# Fitting an antibody to an acidobacterial carrier domain

The target, a carrier domain-containing protein from Acidobacteriota, posed a problem of mixed chemistry. Its helices and loops set hydrophobic side chains among many acidic ones, so an antibody Fv had to cover nonpolar surface without stranding charges away from water. All structures and binding outcomes here were computational predictions, not measurements.

Target sequence: MNDAFILAGIRDVARKHVGWEGPIEPDMRLVEDLSLDSIKLLTLAIEVENRFQICLDPERDHELITVRDLVAAISHQISDTQKPEEENSHRDTEDTE

Starting design: VH: QVQLVQSGAEVKKPGSSVKVSCKASGGSPFSYGNSWVRQAPGQGLEWMGWIVPFFGVANYAQKFQGRVIITADESSNTAYMELNSLKSEDTAVYYCAKIRPSSSDSKSSNPRKFKDIWGQGTMVTVSS VL: DIVLTQTPLSLPVSLGDQASISCRSSQSVKDFDGFTGLHWYLQKPGQSPKLLIYKVSNRYSGVPDRFSGSGSGTDFTLKISRVEAEDLGVYFCSQLSDSETVTFGAGTKLELK

Here is the predicted structure of the unmutated complex.
């Protein structure tokens, strides 16, 4: 999976879930350039996990500063989770069912 | 499955500090958001702040700004809350929690979906 | 900061009664994608708070359907159609929206008459 595909997904998540309508480019800083406060950053991480069906790992990737850093973190987890374990539309039963 | 286990109760003197730990266990790391909420006896819930270690950011409620420090150690899946310059009014149960942000999750197939999880609470008593 | 005002602060009931708890926010708690970041927690005696309703009206996993949430704008309501003994405790509304902080209402104690 290439960085352009990942970046497109990040743009979609940012527009849809954190209300960012501006450009998103790899060298932009998540806090300073995208104006993401702590709750928007948390939302971004959660919705990225949903979008790519991954689990981000802060032991492996943490203190991310740029969009490029986020792309790399996503890329690492896509590679680590290519072994299967699907999960389809079945929502986690610990949520609303 | 995922549990938040907090350090044990503490008795402190005014003017001292306390540092409460919150370890995530039982599976996935619990590092996206780690909130600290306290509850004085017979009182309501009071959010103190949180840390989002994945991005290296912390945010604190204005009331606690300058007295509270929230940190995380990703290698041990443990978050810490340190409250300085303790007063008797700081006597409370301190909870760590993973508090869900406002977002859509109706179509997720991710088995590690964000869950609402609270630690068991840590009683901190500040007395002379 | 967003202030959440709960009413009543104490709600005495008999088992089987309907119960209604109000939460009013000082400003909008809506996020960008149209969801409202207003949630409800129940804290039973001696326990940690537990999520009951998220985003106004969605029941969390394992929450009985006698609980319902509603509201829009700045006015929100939690209803219990038929109170059971296990429902006794303190109910908190909270906001977790696109604001910079999390806030809680003062709580409503649901208790037997």
């Amino acid at each position: 999976m290439n960085d352009a595909f990942i970046l497109a997904g990040i743009r979609d998540v940012a527009r849809k879930h954190v209300g960012w309508e501006g450009p998103i480019e790899p060298d932009m800083r998540l806090v300073e350039d995208l104006s993401l406060d702590s709750i928007k950053l948390l939302t971004l991480a959660i919705e990225v996990e949903n979008r790519f069906q991954i689990c981000l790992d802060p032991e492996r990737d943490h203190e991310l500063i740029t969009v490029r850093d986020l792309v790399a973190a996503i890329s690492h987890q896509i590679s680590d989770t290519q072994k299967p374990e699907e999960e389809n539309s079945h929502r986690d039963t610990e949520d609303t069912e | 499955q995922v549990q938040l286990v907090q350090s044990g109760a503490e008795v402190k003197k005014p003017g001292s500090s306390v540092k409460v730990s919150c370890k995530a266990s039982g599976g996935s790391p619990f590092s996206y958001g780690n909130s600290w909420v306290r509850q004085a006896p017979g009182q309501g819930l009071e959010w103190m702040g949180w840390i989002v270690p994945f991005f290296g950011v912390a945010n604190y409620a204005q009331k606690f700004q300058g007295r509270v420090i929230i940190t995380a150690d990703e290698s041990s899946n443990t978050a810490y809350m340190e409250l300085n310059s303790l007063k008797s009014e700081d006597t409370a149960v301190y909870y760590c929690a993973k508090i869900r942000p406002s977002s859509s999750d109706s179509k997720s197939s991710n088995p590690r979906k964000f869950k609402d999880i609270w630690g068991q609470g840590t009683m901190v008593t500040v007395s002379s | 900061d967003i202030v959440l005002t709960q009413t009543p602060l104490s709600l005495p009931v008999s088992l089987g009664d309907q119960a209604s708890i109000s939460c009013r926010s000082s400003q909008s708690v809506k996020d960008f994608d149209g969801f409202t970041g207003l949630h409800w927690y129940l804290q039973k005696p001696g326990q940690s708070p537990k999520l009951l309703i998220y985003k106004v009206s969605n029941r969390y996993s394992g929450v009985p359907d006698r609980f319902s949430g509603s509201g829009s704008g700045t006015d929100f309501t939690l209803k219990i159609s038929r109170v059971e003994a296990e429902d006794l405790g303190v109910y908190f509304c909270s906001q977790l929206s696109d604001s910079e902080t999390v806030t809680f209402g003062a709580g409503t104690k649901l208790e037997l008459k």

Numbering runs sequentially along each chain, with antibody residues marked VH or VL. Each variant was built from, and compared with, the current lead, the best design up to that point.

## 1. VH Val52Tyr, Phe55Pro and Lys115Asn

In CDR-H2, VH Val52 grazed target Ser38, while VH Phe55 nestled against target Leu30, Leu41, Ala45 and Leu64. In CDR-H3, VH Lys115 brushed target Glu94. In simulations, the variant was predicted to bind far less favorably than the current lead and had no reliable placement. Losing the aromatic ring from a hydrophobic patch was a plausible cause, but the substitutions could not be judged separately.

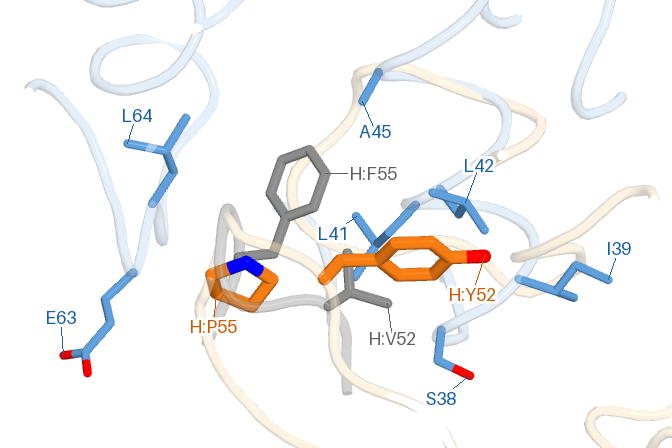
VH Phe55Pro and Val52Tyr are overlaid on the earlier pose near target Ser38, Leu41 and Leu64, with old side chains gray, new ones orange and target residues blue. Dashes in these pictures mark polar contacts in a single prediction; only those that persist from model to model count as bonds in the text.

## 2. VH Phe114Trp

VH Phe114, in CDR-H3, made no lasting contact with the target. Following its substitution, the antibody was predicted to bind about as strongly as before, and the lead stayed. Tryptophan made no lasting contact either, which probably explained the indifference.

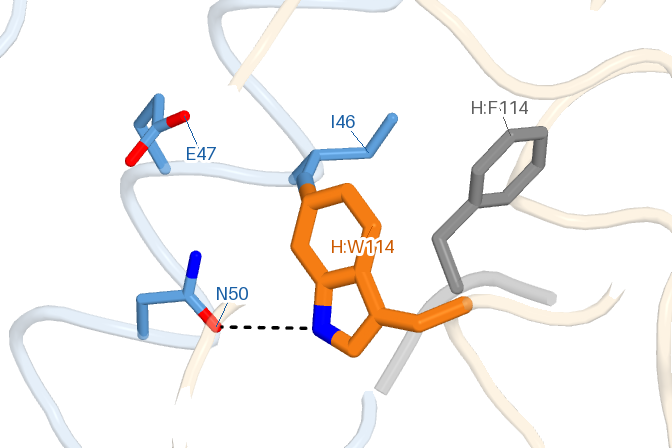
VH Phe114Trp is shown with target Ile46, Glu47 and Asn50.

## 3. VH Val52Ser

VH Val52, which lightly touched target Ser38, was now changed alone. The substitution produced much weaker predicted binding, with no dependable pose. Serine is smaller and more polar, so valine's hydrocarbon may have supported the interface or the loop more than its slight contact suggested.

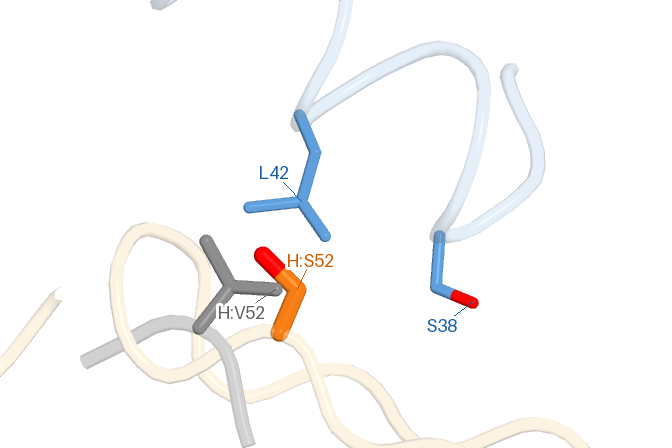
VH Val52Ser is shown with target Ser38 and Leu42.

## 4. VL Phe32Leu

VL Phe32, in CDR-L1, lay against target Lys16, Val18 and Gly19. In simulations, the leucine variant was predicted to bind more favorably and became the current lead. Leucine rested on target Lys40 and Thr43 instead, and VL Glu100 gained contact with target Ile39. The smaller, still nonpolar side chain apparently fitted better against this helix.

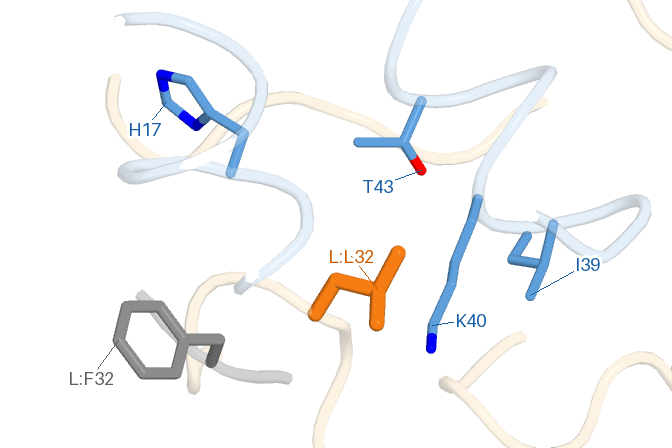
VL Phe32Leu is overlaid on the new pose with target His17, Ile39, Lys40 and Thr43.

## 5. VH Val52Trp, Phe54Lys and Ser103Arg

VH Val52 now leaned on target Leu42. Nearby, VH Phe54 covered target Leu56, Asp57, Pro58, Asp61 and Leu64, forming backbone hydrogen bonds with Glu63 and Leu64. VH Ser103, in CDR-H3, skimmed target Glu47.

Following these substitutions, the antibody was predicted to bind far more weakly, and its position was uncertain. Crowding by tryptophan or burial of lysine's charge could have been responsible, though neither was isolated.

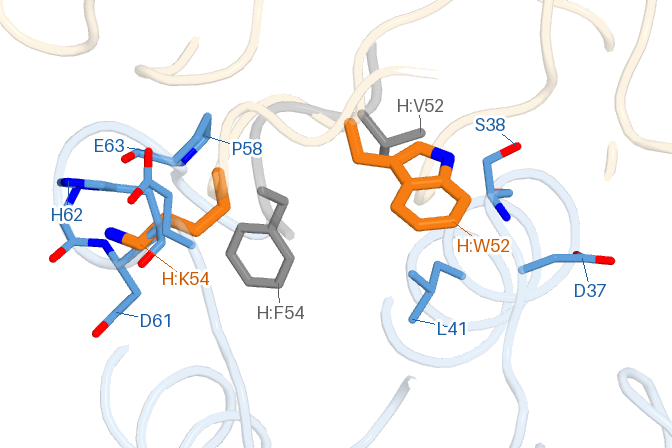
VH Phe54Lys and Val52Trp are overlaid on the earlier pose near target Ser38, Leu41, Pro58 and Asp61.

## 6. VH Val52Thr

Threonine kept the branched shape of VH Val52, which contacted target Leu42, but exchanged a methyl for a hydroxyl. This produced much weaker modelled binding and no trustworthy pose. Together with the serine result, it suggested that the position needed nonpolar character, since a hydroxyl gives up water and gains little beside a leucine.

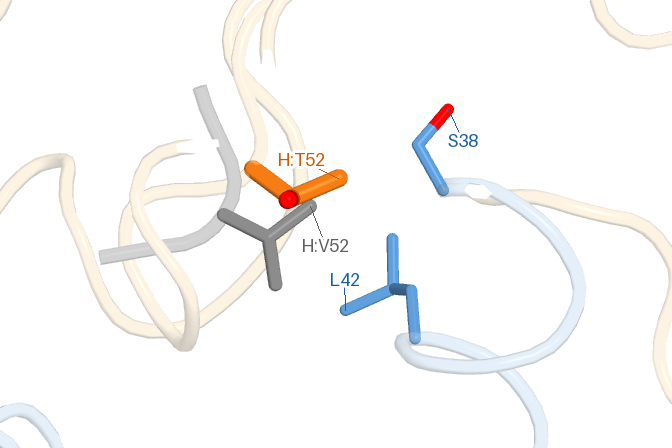
VH Val52Thr is shown with target Ser38 and Leu42.

## 7. VL Leu32Lys

VL Leu32 sat against target Lys40 and Thr43. In simulations, the lysine variant was computed to bind far less favorably than the current lead. The new side chain only brushed target His17 and Val18, and the loss came even though VL Asp33 no longer lay near the like-charged target Glu47. A positive charge probably suited the spot beside target Lys40 poorly.

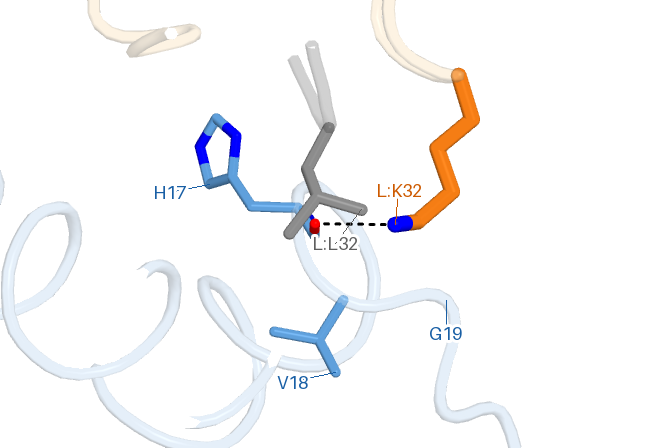
VL Leu32Lys is overlaid on the new pose with target His17, Val18 and Gly19.

## 8. VH Phe55Tyr

Tyrosine added a hydroxyl to VH Phe55, whose ring met target Leu30, Leu41, Ala45 and Leu64. Following this substitution, the antibody was expected to bind far more weakly, and no convincing pose emerged. That wholly nonpolar patch likely offered neither room nor a partner for the hydroxyl.

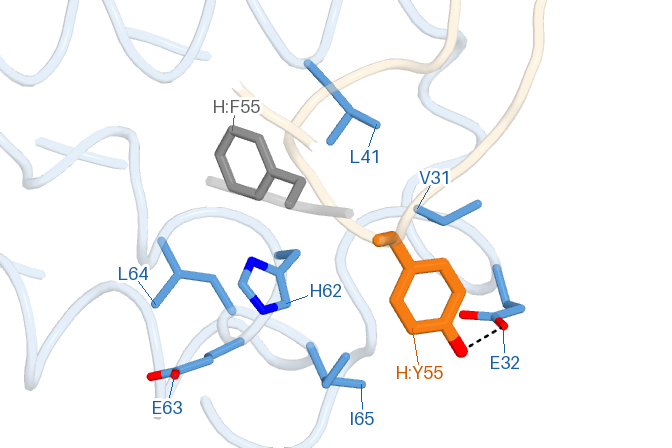
VH Phe55Tyr is shown with target Val31, Leu41, Glu63 and Leu64.

## 9. VH Ser109Thr

VH Ser109, in CDR-H3, made glancing contact with target Asn50. The substitution left predicted binding essentially unaltered and was not kept. Threonine hydrogen-bonded to target Gln53, and VH Arg100 gained contact with target Ile46. A surface hydrogen bond often just replaces one to water, which may explain the lack of benefit.

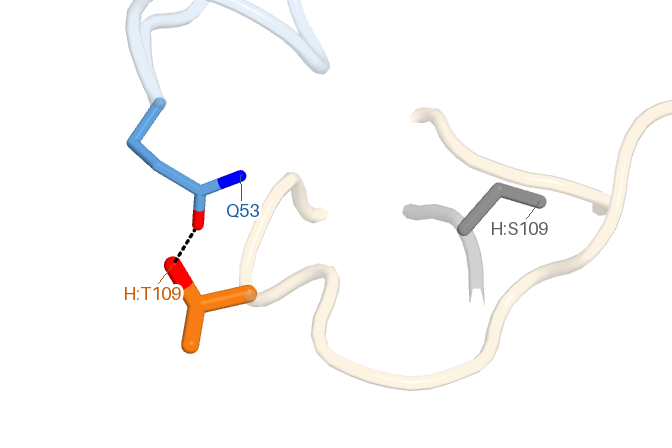
VH Ser109Thr is overlaid on the new pose with target Gln53.

## 10. VH Phe54Tyr

VH Phe54 lay along the target loop from Leu56 to Leu64. In simulations, the tyrosine variant was predicted to bind far less favorably than the current lead. The pose shifted, and although tyrosine kept most of the old contacts, it lost target Asp61 and the backbone bond to Glu63. The longer, polar-tipped side chain probably could not fit without displacing the antibody.

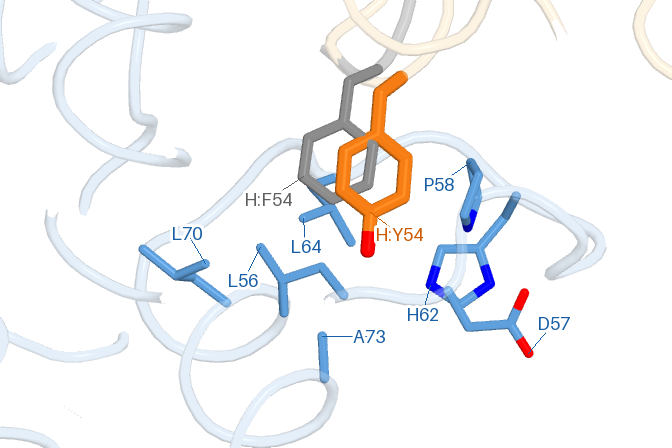
VH Phe54Tyr is shown with target Leu56, Asp57, Pro58 and Leu64.

## 11. VL Asp98Leu

VL Asp98, in CDR-L3, had marginal contact with target Ile39. Following its substitution, the antibody was predicted to bind much more weakly, with no reliable placement. The contacts did not explain this, as leucine would ordinarily suit an isoleucine neighbor.

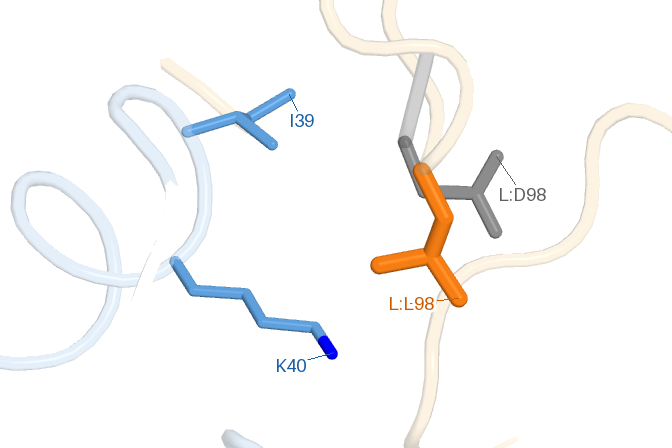
VL Asp98Leu is shown with target Ile39 and Lys40.

## 12. VL Leu96Glu

VL Leu96, in the same loop, also grazed target Ile39. Glutamate produced far weaker computed binding and left the pose unresolved. A carboxylate was plausibly costly beside this hydrophobic residue, particularly with VL Glu100 already near the acidic target Asp37.

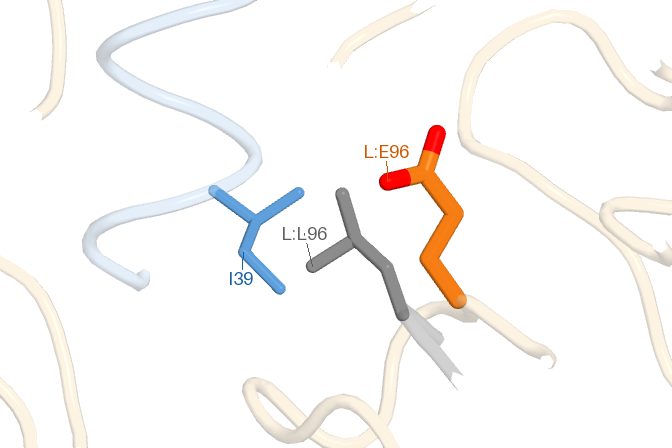
VL Leu96Glu is shown with target Ile39.

## 13. VH Gly33Ala

VH Gly33, in CDR-H1, just reached target Leu42. In simulations, the alanine variant showed more favorable predicted binding and became the current lead.

Alanine's own contact remained slight. Elsewhere, VH Ser31 met target Ala45, VH Val52 met target Ser38, and framework VH Asn77 hydrogen-bonded to target Glu59, while VH Arg112 left target Cys55. Alanine restricts the backbone more than glycine does, so the benefit may have come from steadying the loop.

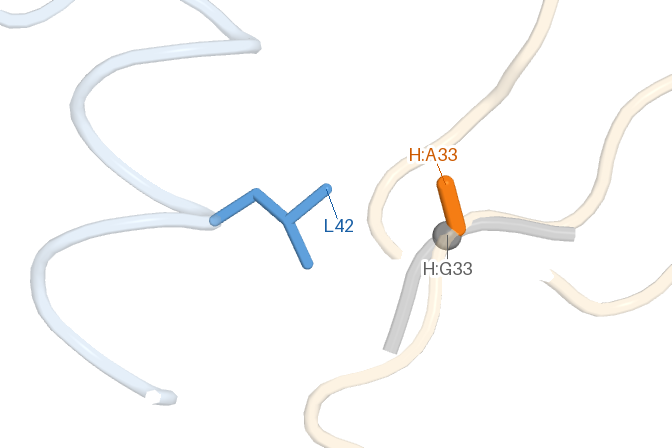
VH Gly33Ala is shown with target Leu42.

## 14. VH Phe54Leu

VH Phe54 still touched target Leu56, Asp57, Pro58, Asp61 and Leu64, with a backbone bond to Leu64. Following this substitution, the antibody was predicted to bind more strongly, and the variant became the current lead.

Leucine kept only target Leu56 and Leu64, including that backbone bond. VH Arg112 gained contact with target Glu49, but the salt bridge from VH Arg100 to Glu49 disappeared, as did the contacts of VH Ser31 with target Ala45 and VH Ser103 with target Glu47. Set beside the tyrosine result, this suggested that a compact nonpolar fit mattered more than broad contact.

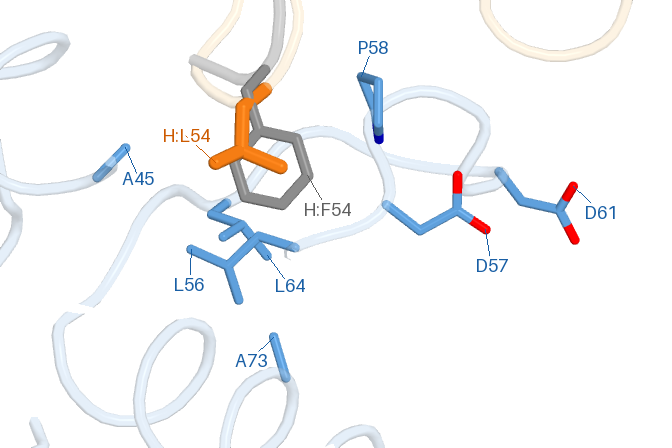
VH Phe54Leu is shown with target Leu56, Pro58, Asp61 and Leu64.

## 15. VH Ser28Arg, Asp105Glu and Phe114Trp

VH Ser28, in CDR-H1, brushed target Asp92 and Thr93. In CDR-H3, VH Asp105 skimmed target His17, Glu47 and Asn50, and VH Phe114 had no persistent partner. Together the substitutions produced tighter predicted binding, and all were carried forward.

Glutamate lay against target His17 and hydrogen-bonded to it, while VH Ser104 lost its bond there. Arginine lightly touched target Cys55, Ser89, Thr93 and Glu94, and tryptophan grazed target Asp95. VH Pro29, Ser31 and Pro53 gained contacts with target Asp57, Glu49 and Glu63, respectively, and VH Trp50 left target Leu42.

Glutamate's longer reach or arginine's charge near the acidic tail could have helped. Tryptophan alone had made little difference earlier, but no single substitution could be credited.

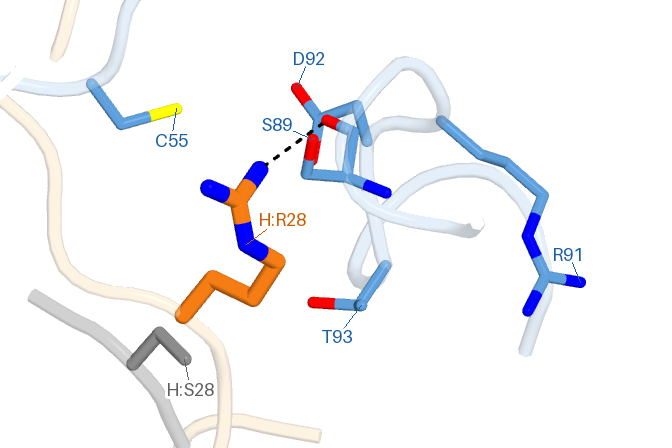
VH Ser28Arg is shown with target Cys55, Ser89, Asp92 and Thr93.

## 16. VH Phe30Trp

VH Phe30, in CDR-H1, touched target Glu94 and formed a backbone hydrogen bond with target Leu56. In simulations, the tryptophan variant was predicted to bind about as favorably as the current lead and was not kept. It only grazed target Glu49, Leu56 and Pro58, and VH Arg100 lost a salt bridge to target Asp92. The contacts did not explain why these losses cost so little.

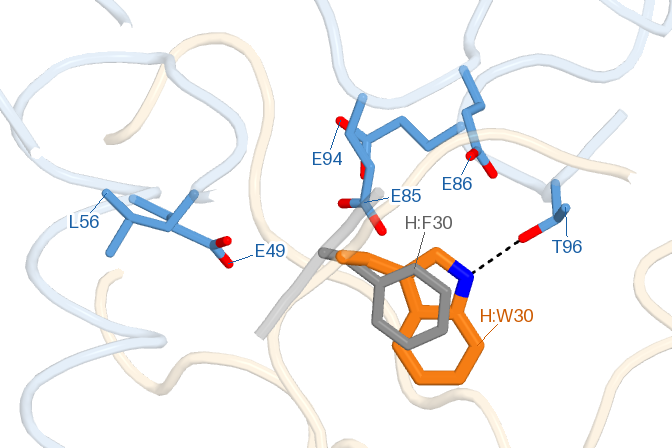
VH Phe30Trp is shown with target Glu49, Leu56 and Glu94.

## The resulting antibody

Variant 15 was the best overall, with a confidently modelled interface and far better predicted binding than the start. It carried VL Phe32Leu and VH Ser28Arg, Gly33Ala, Phe54Leu, Asp105Glu and Phe114Trp.

Final design: VH: QVQLVQSGAEVKKPGSSVKVSCKASGGRPFSYANSWVRQAPGQGLEWMGWIVPLFGVANYAQKFQGRVIITADESSNTAYMELNSLKSEDTAVYYCAKIRPSSSESKSSNPRKWKDIWGQGTMVTVSS VL: DIVLTQTPLSLPVSLGDQASISCRSSQSVKDLDGFTGLHWYLQKPGQSPKLLIYKVSNRYSGVPDRFSGSGSGTDFTLKISRVEAEDLGVYFCSQLSDSETVTFGAGTKLELK

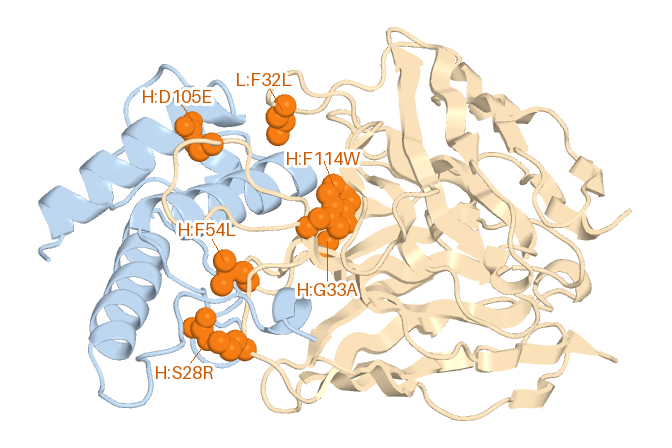
The final complex shows the target in pale blue, the antibody in pale orange and the side chains changed from the start as orange spheres.

## What this target wants

The predictions favored a closely fitted, nonpolar CDR-H2: VH Val52 against target Ser38 and Leu42, VH Leu54 against target Leu56 and Leu64, and VH Phe55 against target Leu30, Leu41, Ala45 and Leu64. They also favored alanine over glycine at VH 33, and leucine at VL 32 beside target Ile39, Lys40 and Thr43.

Around this core, CDR-H3 supplied polar partners. VH Arg100 formed salt bridges with target Glu49 and Asp92, VH Lys115 with Asp92, and VH Glu105 bonded to target His17, though none was tested alone.

The predictions disfavored hydroxyl groups at VH 52, 54 or 55, lysine at VL 32, glutamate at VL 96 and leucine in place of VL Asp98. Extra bulk alone at VH 30, 109 or 114 brought no clear predicted gain.